Our target is a protein from the Rhizobium/Agrobacterium group that contains an N-terminal domain resembling the lysozyme inhibitor LprI.

Here is the target sequence: MTPVSRLIMLAGFGVMSSGHGVLAQALDCKDPKTQSDMTACAVQDFDAADKAMNAQWKITRKVFVEQDATLDDDLKGAEKALLKAQRAWIDYRDGQCEAQGFYVRGGTMEPMEVAACKAEMTKTRTKELKSLAETR

Our binder is a 120-residue nanobody, which starts as: QLQLQESGPGLVKPSETLSLTCTVSGGSVSTRFMYSGWIRQPPGKGLEWIGHIDHTGSTKYNPSLENRVTISVDTSKNQFSLKLSSVTAADTAVYYCARWKSKFGYLLHRGQGTLVTVSS

Here is the predicted structure of the unmutated complex.
């Protein structure tokens, strides 16, 4: 599913943290040891939510493709409309959560706040996508 | 309209315990799936998360502070509180109570803030 591939922004955490030691500490989100660990756990929560959304996206998109298959050519457009909505929603989420981060701007909380916002919005979007797959 | 209001002393002596209370109005301190807690902003610095407590009473604290922090809830007064022990001048900050949607963030409400100065 390529429409959400621009979400690759999270690939840098492991590489970024390598500047301090030969061995990286294993992340334990039940007992994080630093503020940086807390942020990494928020990002992990977002990654899991994003993965769940992309799985639901495949299901929901298939439903809309099948609806188009039942329509005359001049009435098709269900998949196109769904894709337009999803692309706009990704931009909305990312912008909204960047704005949300400004409530804690300049501190160590900002990246954690942004990631937590994205995780929660993404969980909500997955529910919406599931609902769309149930109604035509 | 949910509102949060901090209260407590504005001046605390070194080595003593900083104690603040947040009064919740227009909503409940016990709302499920919500996190109540504290952030602070030292002079000229960014905001720092202190910790929070959820509807089950489970707490999570900033690891850099966790041996000194206690957050608690008084449901009968619709309040939650912060105690920060063994304070030093480094603990001088504006303290805000706050409510979050997620255990790692997503700030929904923040109080007006109260300055606490640690000084002899």

Numbering is sequential along each chain, without an antibody scheme. The site is mostly helical, with nonpolar target residues such as M38, A42, M109 and A116 alongside the acidic D45, E113 and E120. The nanobody meets it with both its CDR3 loop and its framework. Every structure and binding outcome we discuss is computed rather than measured.

Each step alters the best design so far, which we call the parent.

## Step 1: F104Y

We begin in CDR3, where F104 rests against target M38, C41, A42 and M112. With tyrosine, predicted binding is improved, and this becomes the parent. The ring keeps the first three contacts and trades M112 for D45, whose carboxylate may suit the added hydroxyl.

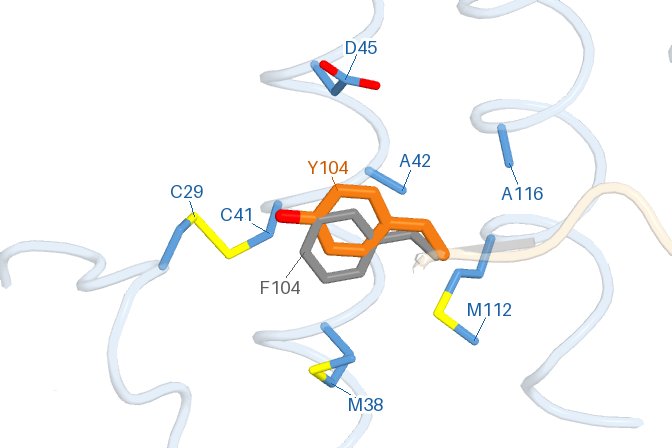
F104Y is shown with the old side chain in gray, the new in orange, and target residues including M38, A42 and D45 in blue. Only one of the repeated predictions is pictured each time, with dashes for its possible hydrogen bonds; the description keeps to bonds found in a majority of the models.

## Step 2: Y106L

Nearby, binder Y106 lies against target Q100, C117 and E120, and its backbone hydrogen-bonds to E113. Leucine makes predicted binding far weaker, so we keep the parent. The variant cannot be placed reliably, but a shorter, branched side chain plausibly covers less of this surface.

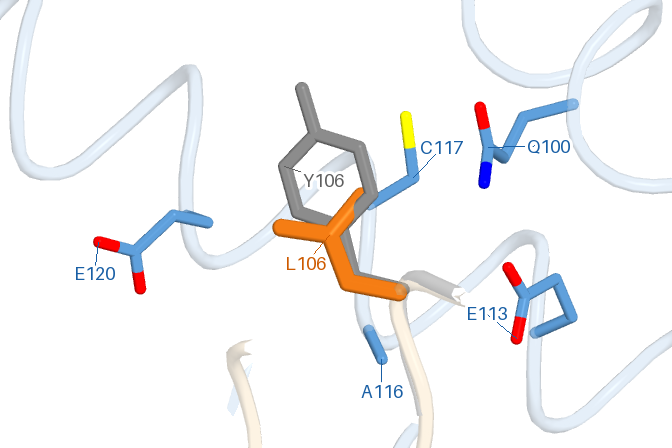
Y106L is shown with target Q100, C117 and E120.

## Step 3: G105R

Between those aromatics, binder G105 grazes target E113 and A116. Arginine sends computed binding sharply down. No dependable pose emerges; despite the acidic neighbors, there may be no room for it.

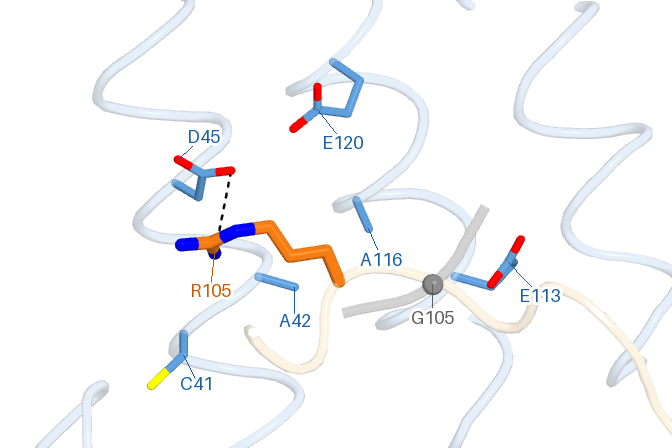
G105R appears beside target E113, A116 and E120.

## Step 4: G105I

What about isoleucine in place of that glycine, beside target E113 and A116? This is predicted to destabilize the complex greatly, and the pose is uncertain. Charged and nonpolar replacements fare alike, suggesting a need for glycine's small size or backbone freedom.

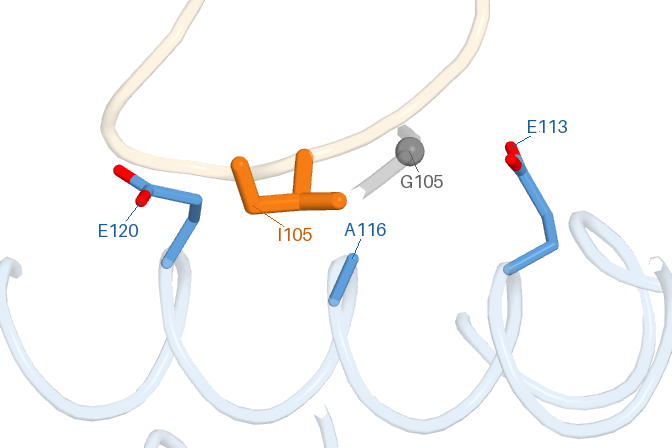
G105I is laid onto the parent's pose, near target E113, A116 and E120.

## Step 5: G105A/Y106R

Now G105, by target A116, gains just a methyl, while arginine replaces the ring lying on target Q100, C117 and E120. Predicted binding is greatly reduced. With two substitutions and no trustworthy structure, we cannot tell whether alanine alone is tolerated.

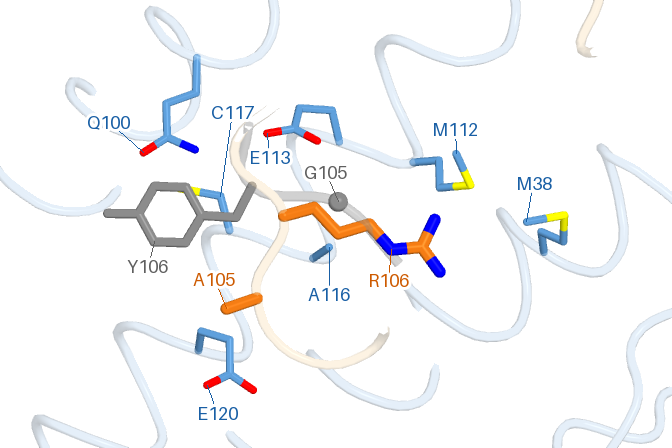
G105A/Y106R is shown with target Q100, E113, A116 and E120.

## Step 6: Y106H

Histidine puts a different polar ring where Y106 meets target Q100, C117 and E120. Computed binding goes far down. The binder's placement is unresolved, though the smaller ring may fail to span the patch.

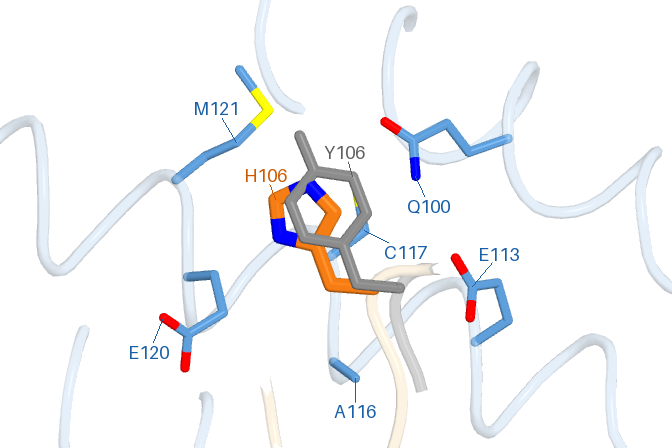
Y106H appears with target Q100, C117, E120 and M121.

## Step 7: W100H/S102H

Earlier in CDR3, W100 brushes target M109 and E113, and S102 leans on E120. With histidine at both, predicted binding is essentially unchanged, and the parent stays. H102 hydrogen-bonds to target D45 and contacts A116 and E120, while H100 makes no lasting contact. Binder Y104 swaps target D45 for M112, so gains and losses may cancel.

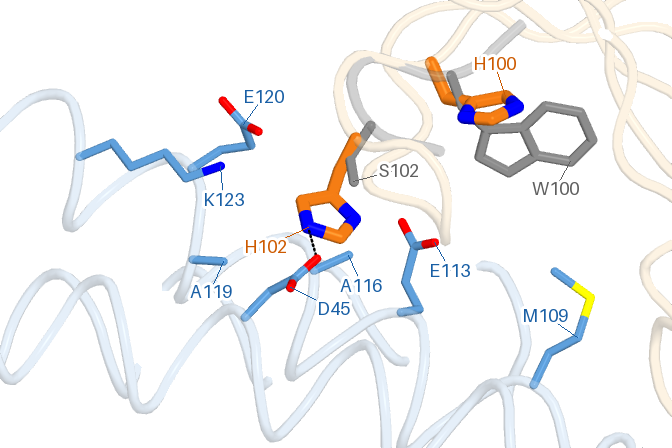
W100H/S102H is shown with target D45, M109, E113 and E120.

## Step 8: S102K/Y104R

Next, positive charges replace S102, against target E120, and Y104, against target M38, C41, A42 and D45. The pair is expected to hurt badly. We have no reliable pose, and although losing the ring is a plausible cause, the lysine could contribute.

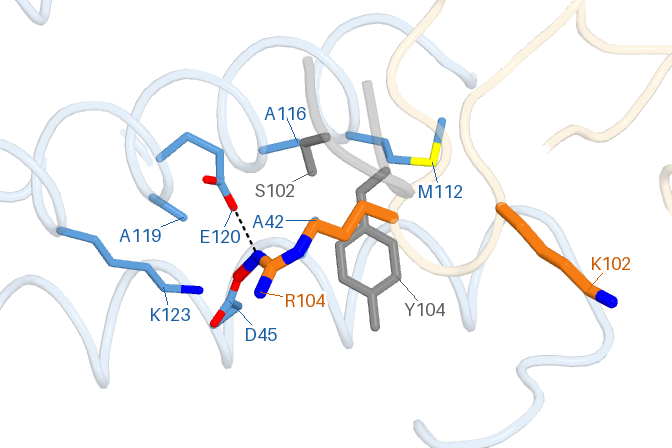
S102K/Y104R appears near target A42, D45 and E120.

## Step 9: L108Q

Binder L108, late in CDR3, has no consistent target contact. Glutamine makes predicted binding stronger, and we carry it forward. Q108 only skims target Q100, and binder K101 loses its contact with E120, so the contacts do not explain the gain.

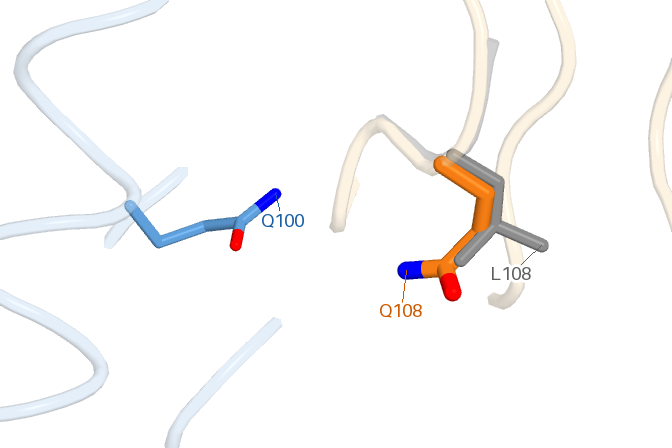
L108Q is shown beside target Q100.

## Step 10: S58T

Over in CDR2, S58 also lacks a regular partner on the target. Threonine leaves computed binding about level and is not kept. It makes no contact either, and a hydrogen bond from binder R110 to the backbone of target Y103 disappears without evident cost.

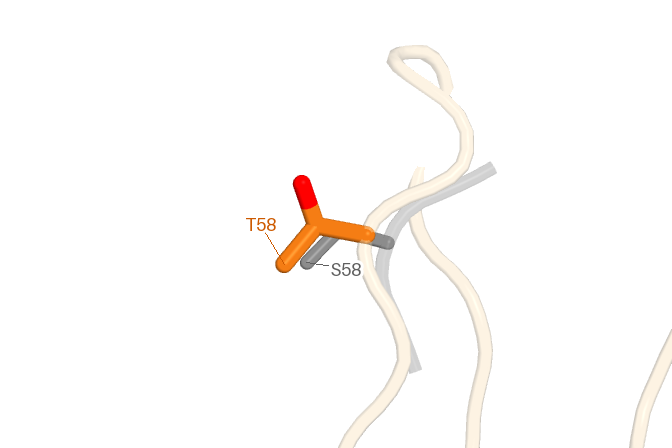
S58T is shown with no target residue close enough to draw.

## Step 11: K60I

Also in CDR2, K60 lightly touches target K30 and P32. With isoleucine, predicted binding is about the same, so lysine stays. I60 settles against target M38 while the binder's R110 hydrogen bond drops out, apparently with no net benefit.

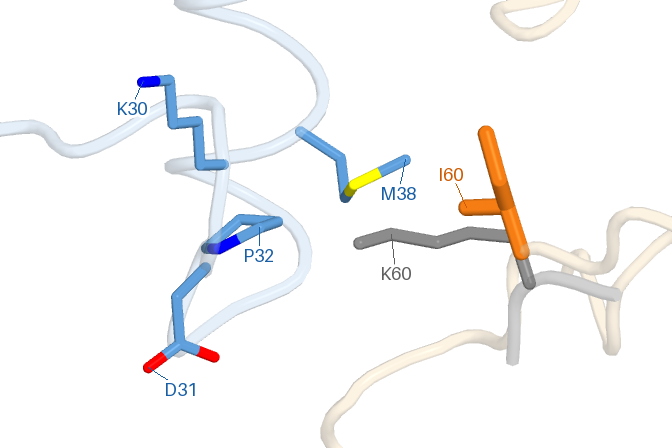
K60I appears with target K30, P32 and M38.

## Step 12: Y104K/L107N

Back in CDR3, Y104 covers target M38, C41, A42 and D45. L107 lies against target Y103 and hydrogen-bonds through its backbone to target Q100 and E113. Replacing both makes predicted binding much weaker and leaves no credible pose. Each substitution removes hydrophobic bulk, so either could be responsible.

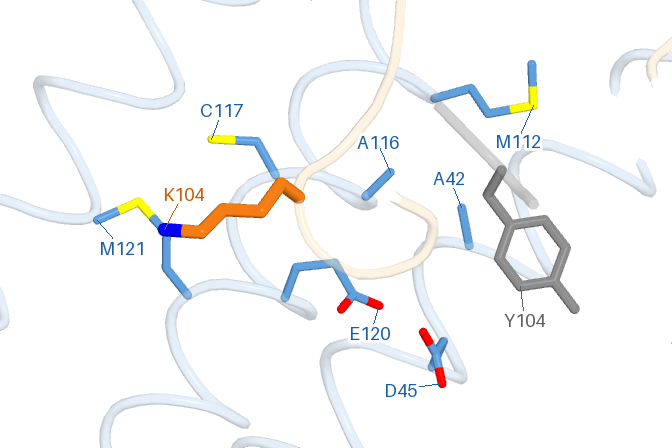
Y104K is laid onto the parent's pose, near target A42, D45 and M112.

## Step 13: Y106F/L107T

Here Y106, on target Q100, A116, C117 and E120, loses its hydroxyl, and L107, on target Y103, becomes threonine. Computed binding drops steeply. The geometry is uncertain, and we cannot separate the missing hydroxyl from the smaller, beta-branched residue next door.

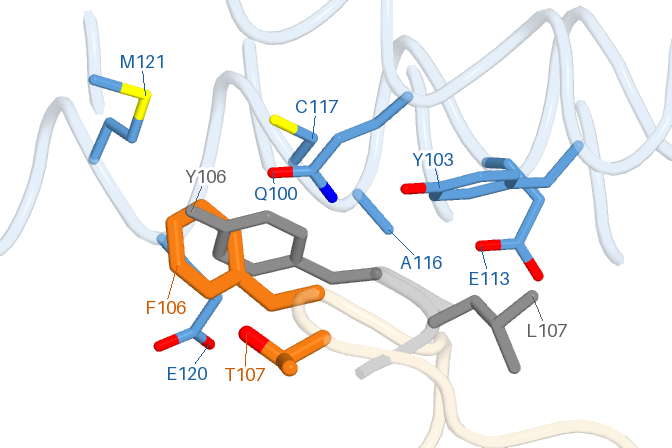
Y106F/L107T is shown with target Q100, Y103, E113 and E120.

## Step 14: F33D

In CDR1, aspartate replaces F33, which makes no persistent target contact. Predicted binding is improved, giving us a new parent. D33 does not engage the target either, and the binder's R110 hydrogen bond is lost. The contacts offer no explanation, so the effect may be indirect.

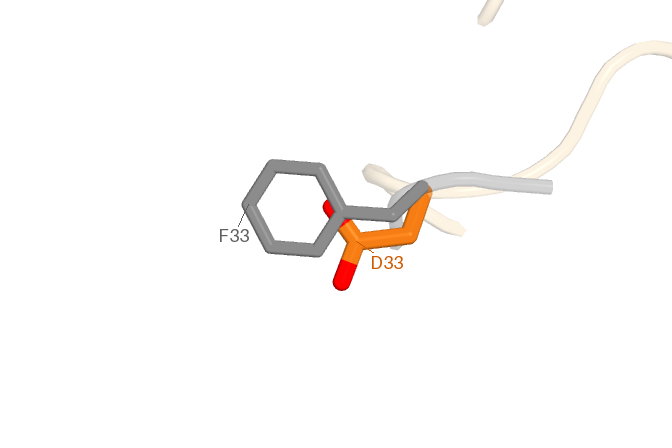
F33D is shown with no target residue near enough to include.

## Step 15: W100Y/Y106M

Binder W100 just reaches target E113, while Y106 spans target Q100, A116, C117 and E120. This pair is predicted to destabilize the complex severely. Binder Y100 makes only glancing contacts, and M106 keeps the backbone bond to E113 but loses target Q100 and A116. That lost packing is the likelier cause, though this step does not isolate it.

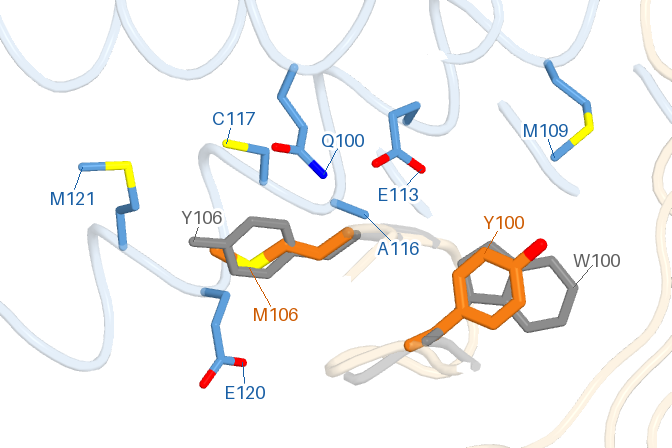
W100Y/Y106M appears with target Q100, M109, E113 and C117.

## Step 16: Y106S

Serine keeps a hydroxyl but removes the ring that covers target Q100, A116, C117 and E120. Predicted binding is far weaker. The backbone bond to E113 survives, yet of those four partners only E120 remains. We can infer that this bond needs the ring's packing alongside it.

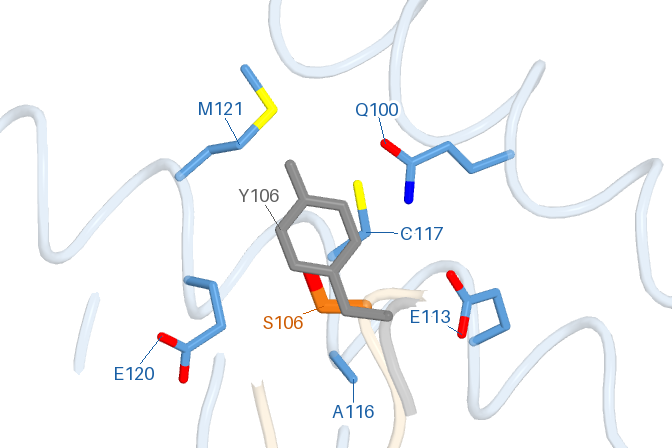
Y106S is shown with target Q100, E113, C117 and E120.

## Step 17: R32L

Returning to CDR1, we find R32 without a stable target contact. Leucine leaves predicted binding essentially unchanged, and we keep the parent. L32 finds no partner either, which probably explains the indifference.

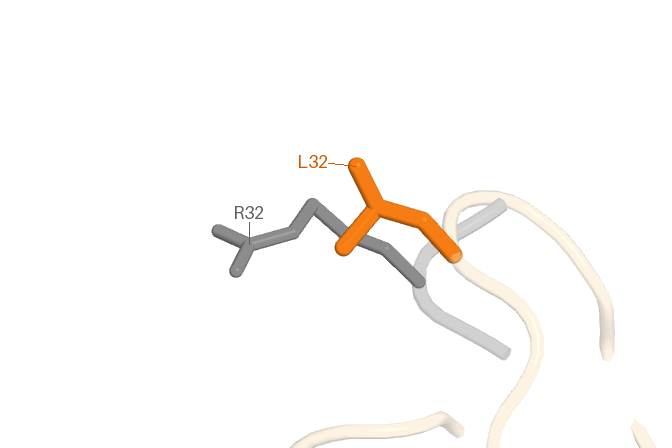
R32L appears with no target residue close enough to draw.

## Step 18: W100V/Y104W

Now W100, barely reaching target E113, shrinks to valine, while Y104, which in this parent contacts target C41, A42 and D45, grows to tryptophan. Computed binding goes up, and we keep both. V100 has no steady contact, while W104 retains C41 and A42, gives up D45 and adds target P32 and M38. The larger ring probably suits this nonpolar patch, but neither substitution is tested alone.

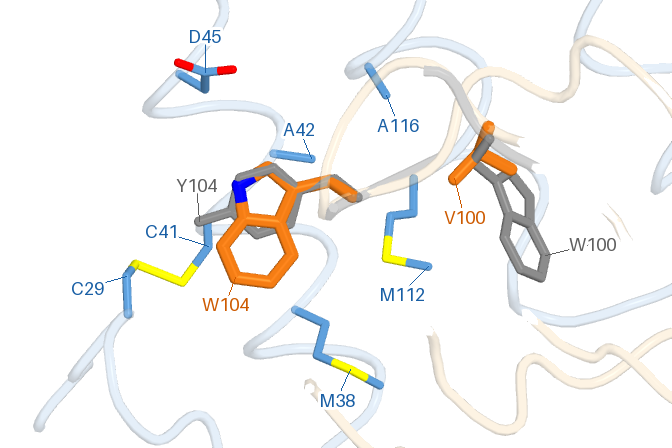
W100V/Y104W is shown with target M38, C41, A42 and D45.

## What this target wants

The best design carries F33D/W100V/F104W/L108Q relative to the start. Its predicted binding is far stronger, and its interface is modelled with moderate confidence.

Here is its sequence: QLQLQESGPGLVKPSETLSLTCTVSGGSVSTRDMYSGWIRQPPGKGLEWIGHIDHTGSTKYNPSLENRVTISVDTSKNQFSLKLSSVTAADTAVYYCARVKSKWGYLQHRGQGTLVTVSS

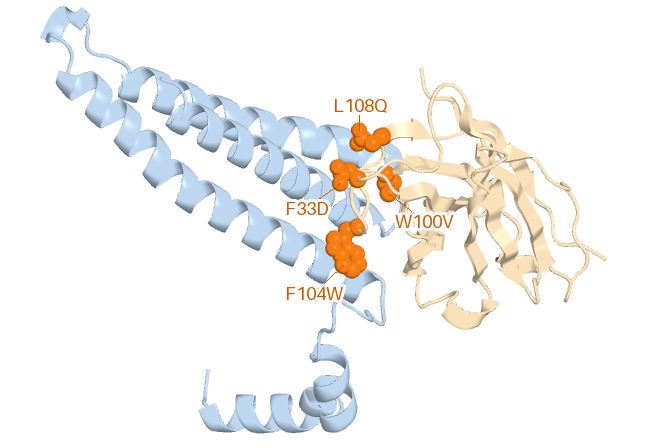
The final complex shows the target in pale blue, the binder in pale orange, and side chains that differ from the start as orange spheres.

The predictions favor an interface centered on binder positions 104 to 107. They favor a large aromatic at 104 against target M38, C41 and A42, glycine at 105, and tyrosine at 106 across target Q100, A116, C117 and E120. Leucine at 107, changed only in pairs, is worth keeping against target Y103, and backbone hydrogen bonds tie this stretch to target Q100 and E113. The framework's I39, L47, W49 and P63, never varied here, add nonpolar contacts around target M38, V104 and M109.

Away from that core, the predictions favor aspartate at binder 33 and glutamine at 108 for unclear reasons, and are indifferent to the substitutions tried at 32, 58 and 60. They argue against bulk at 105, replacing the tyrosine at 106, and trading core residues for positive charges, however inviting the target's acidic side chains look.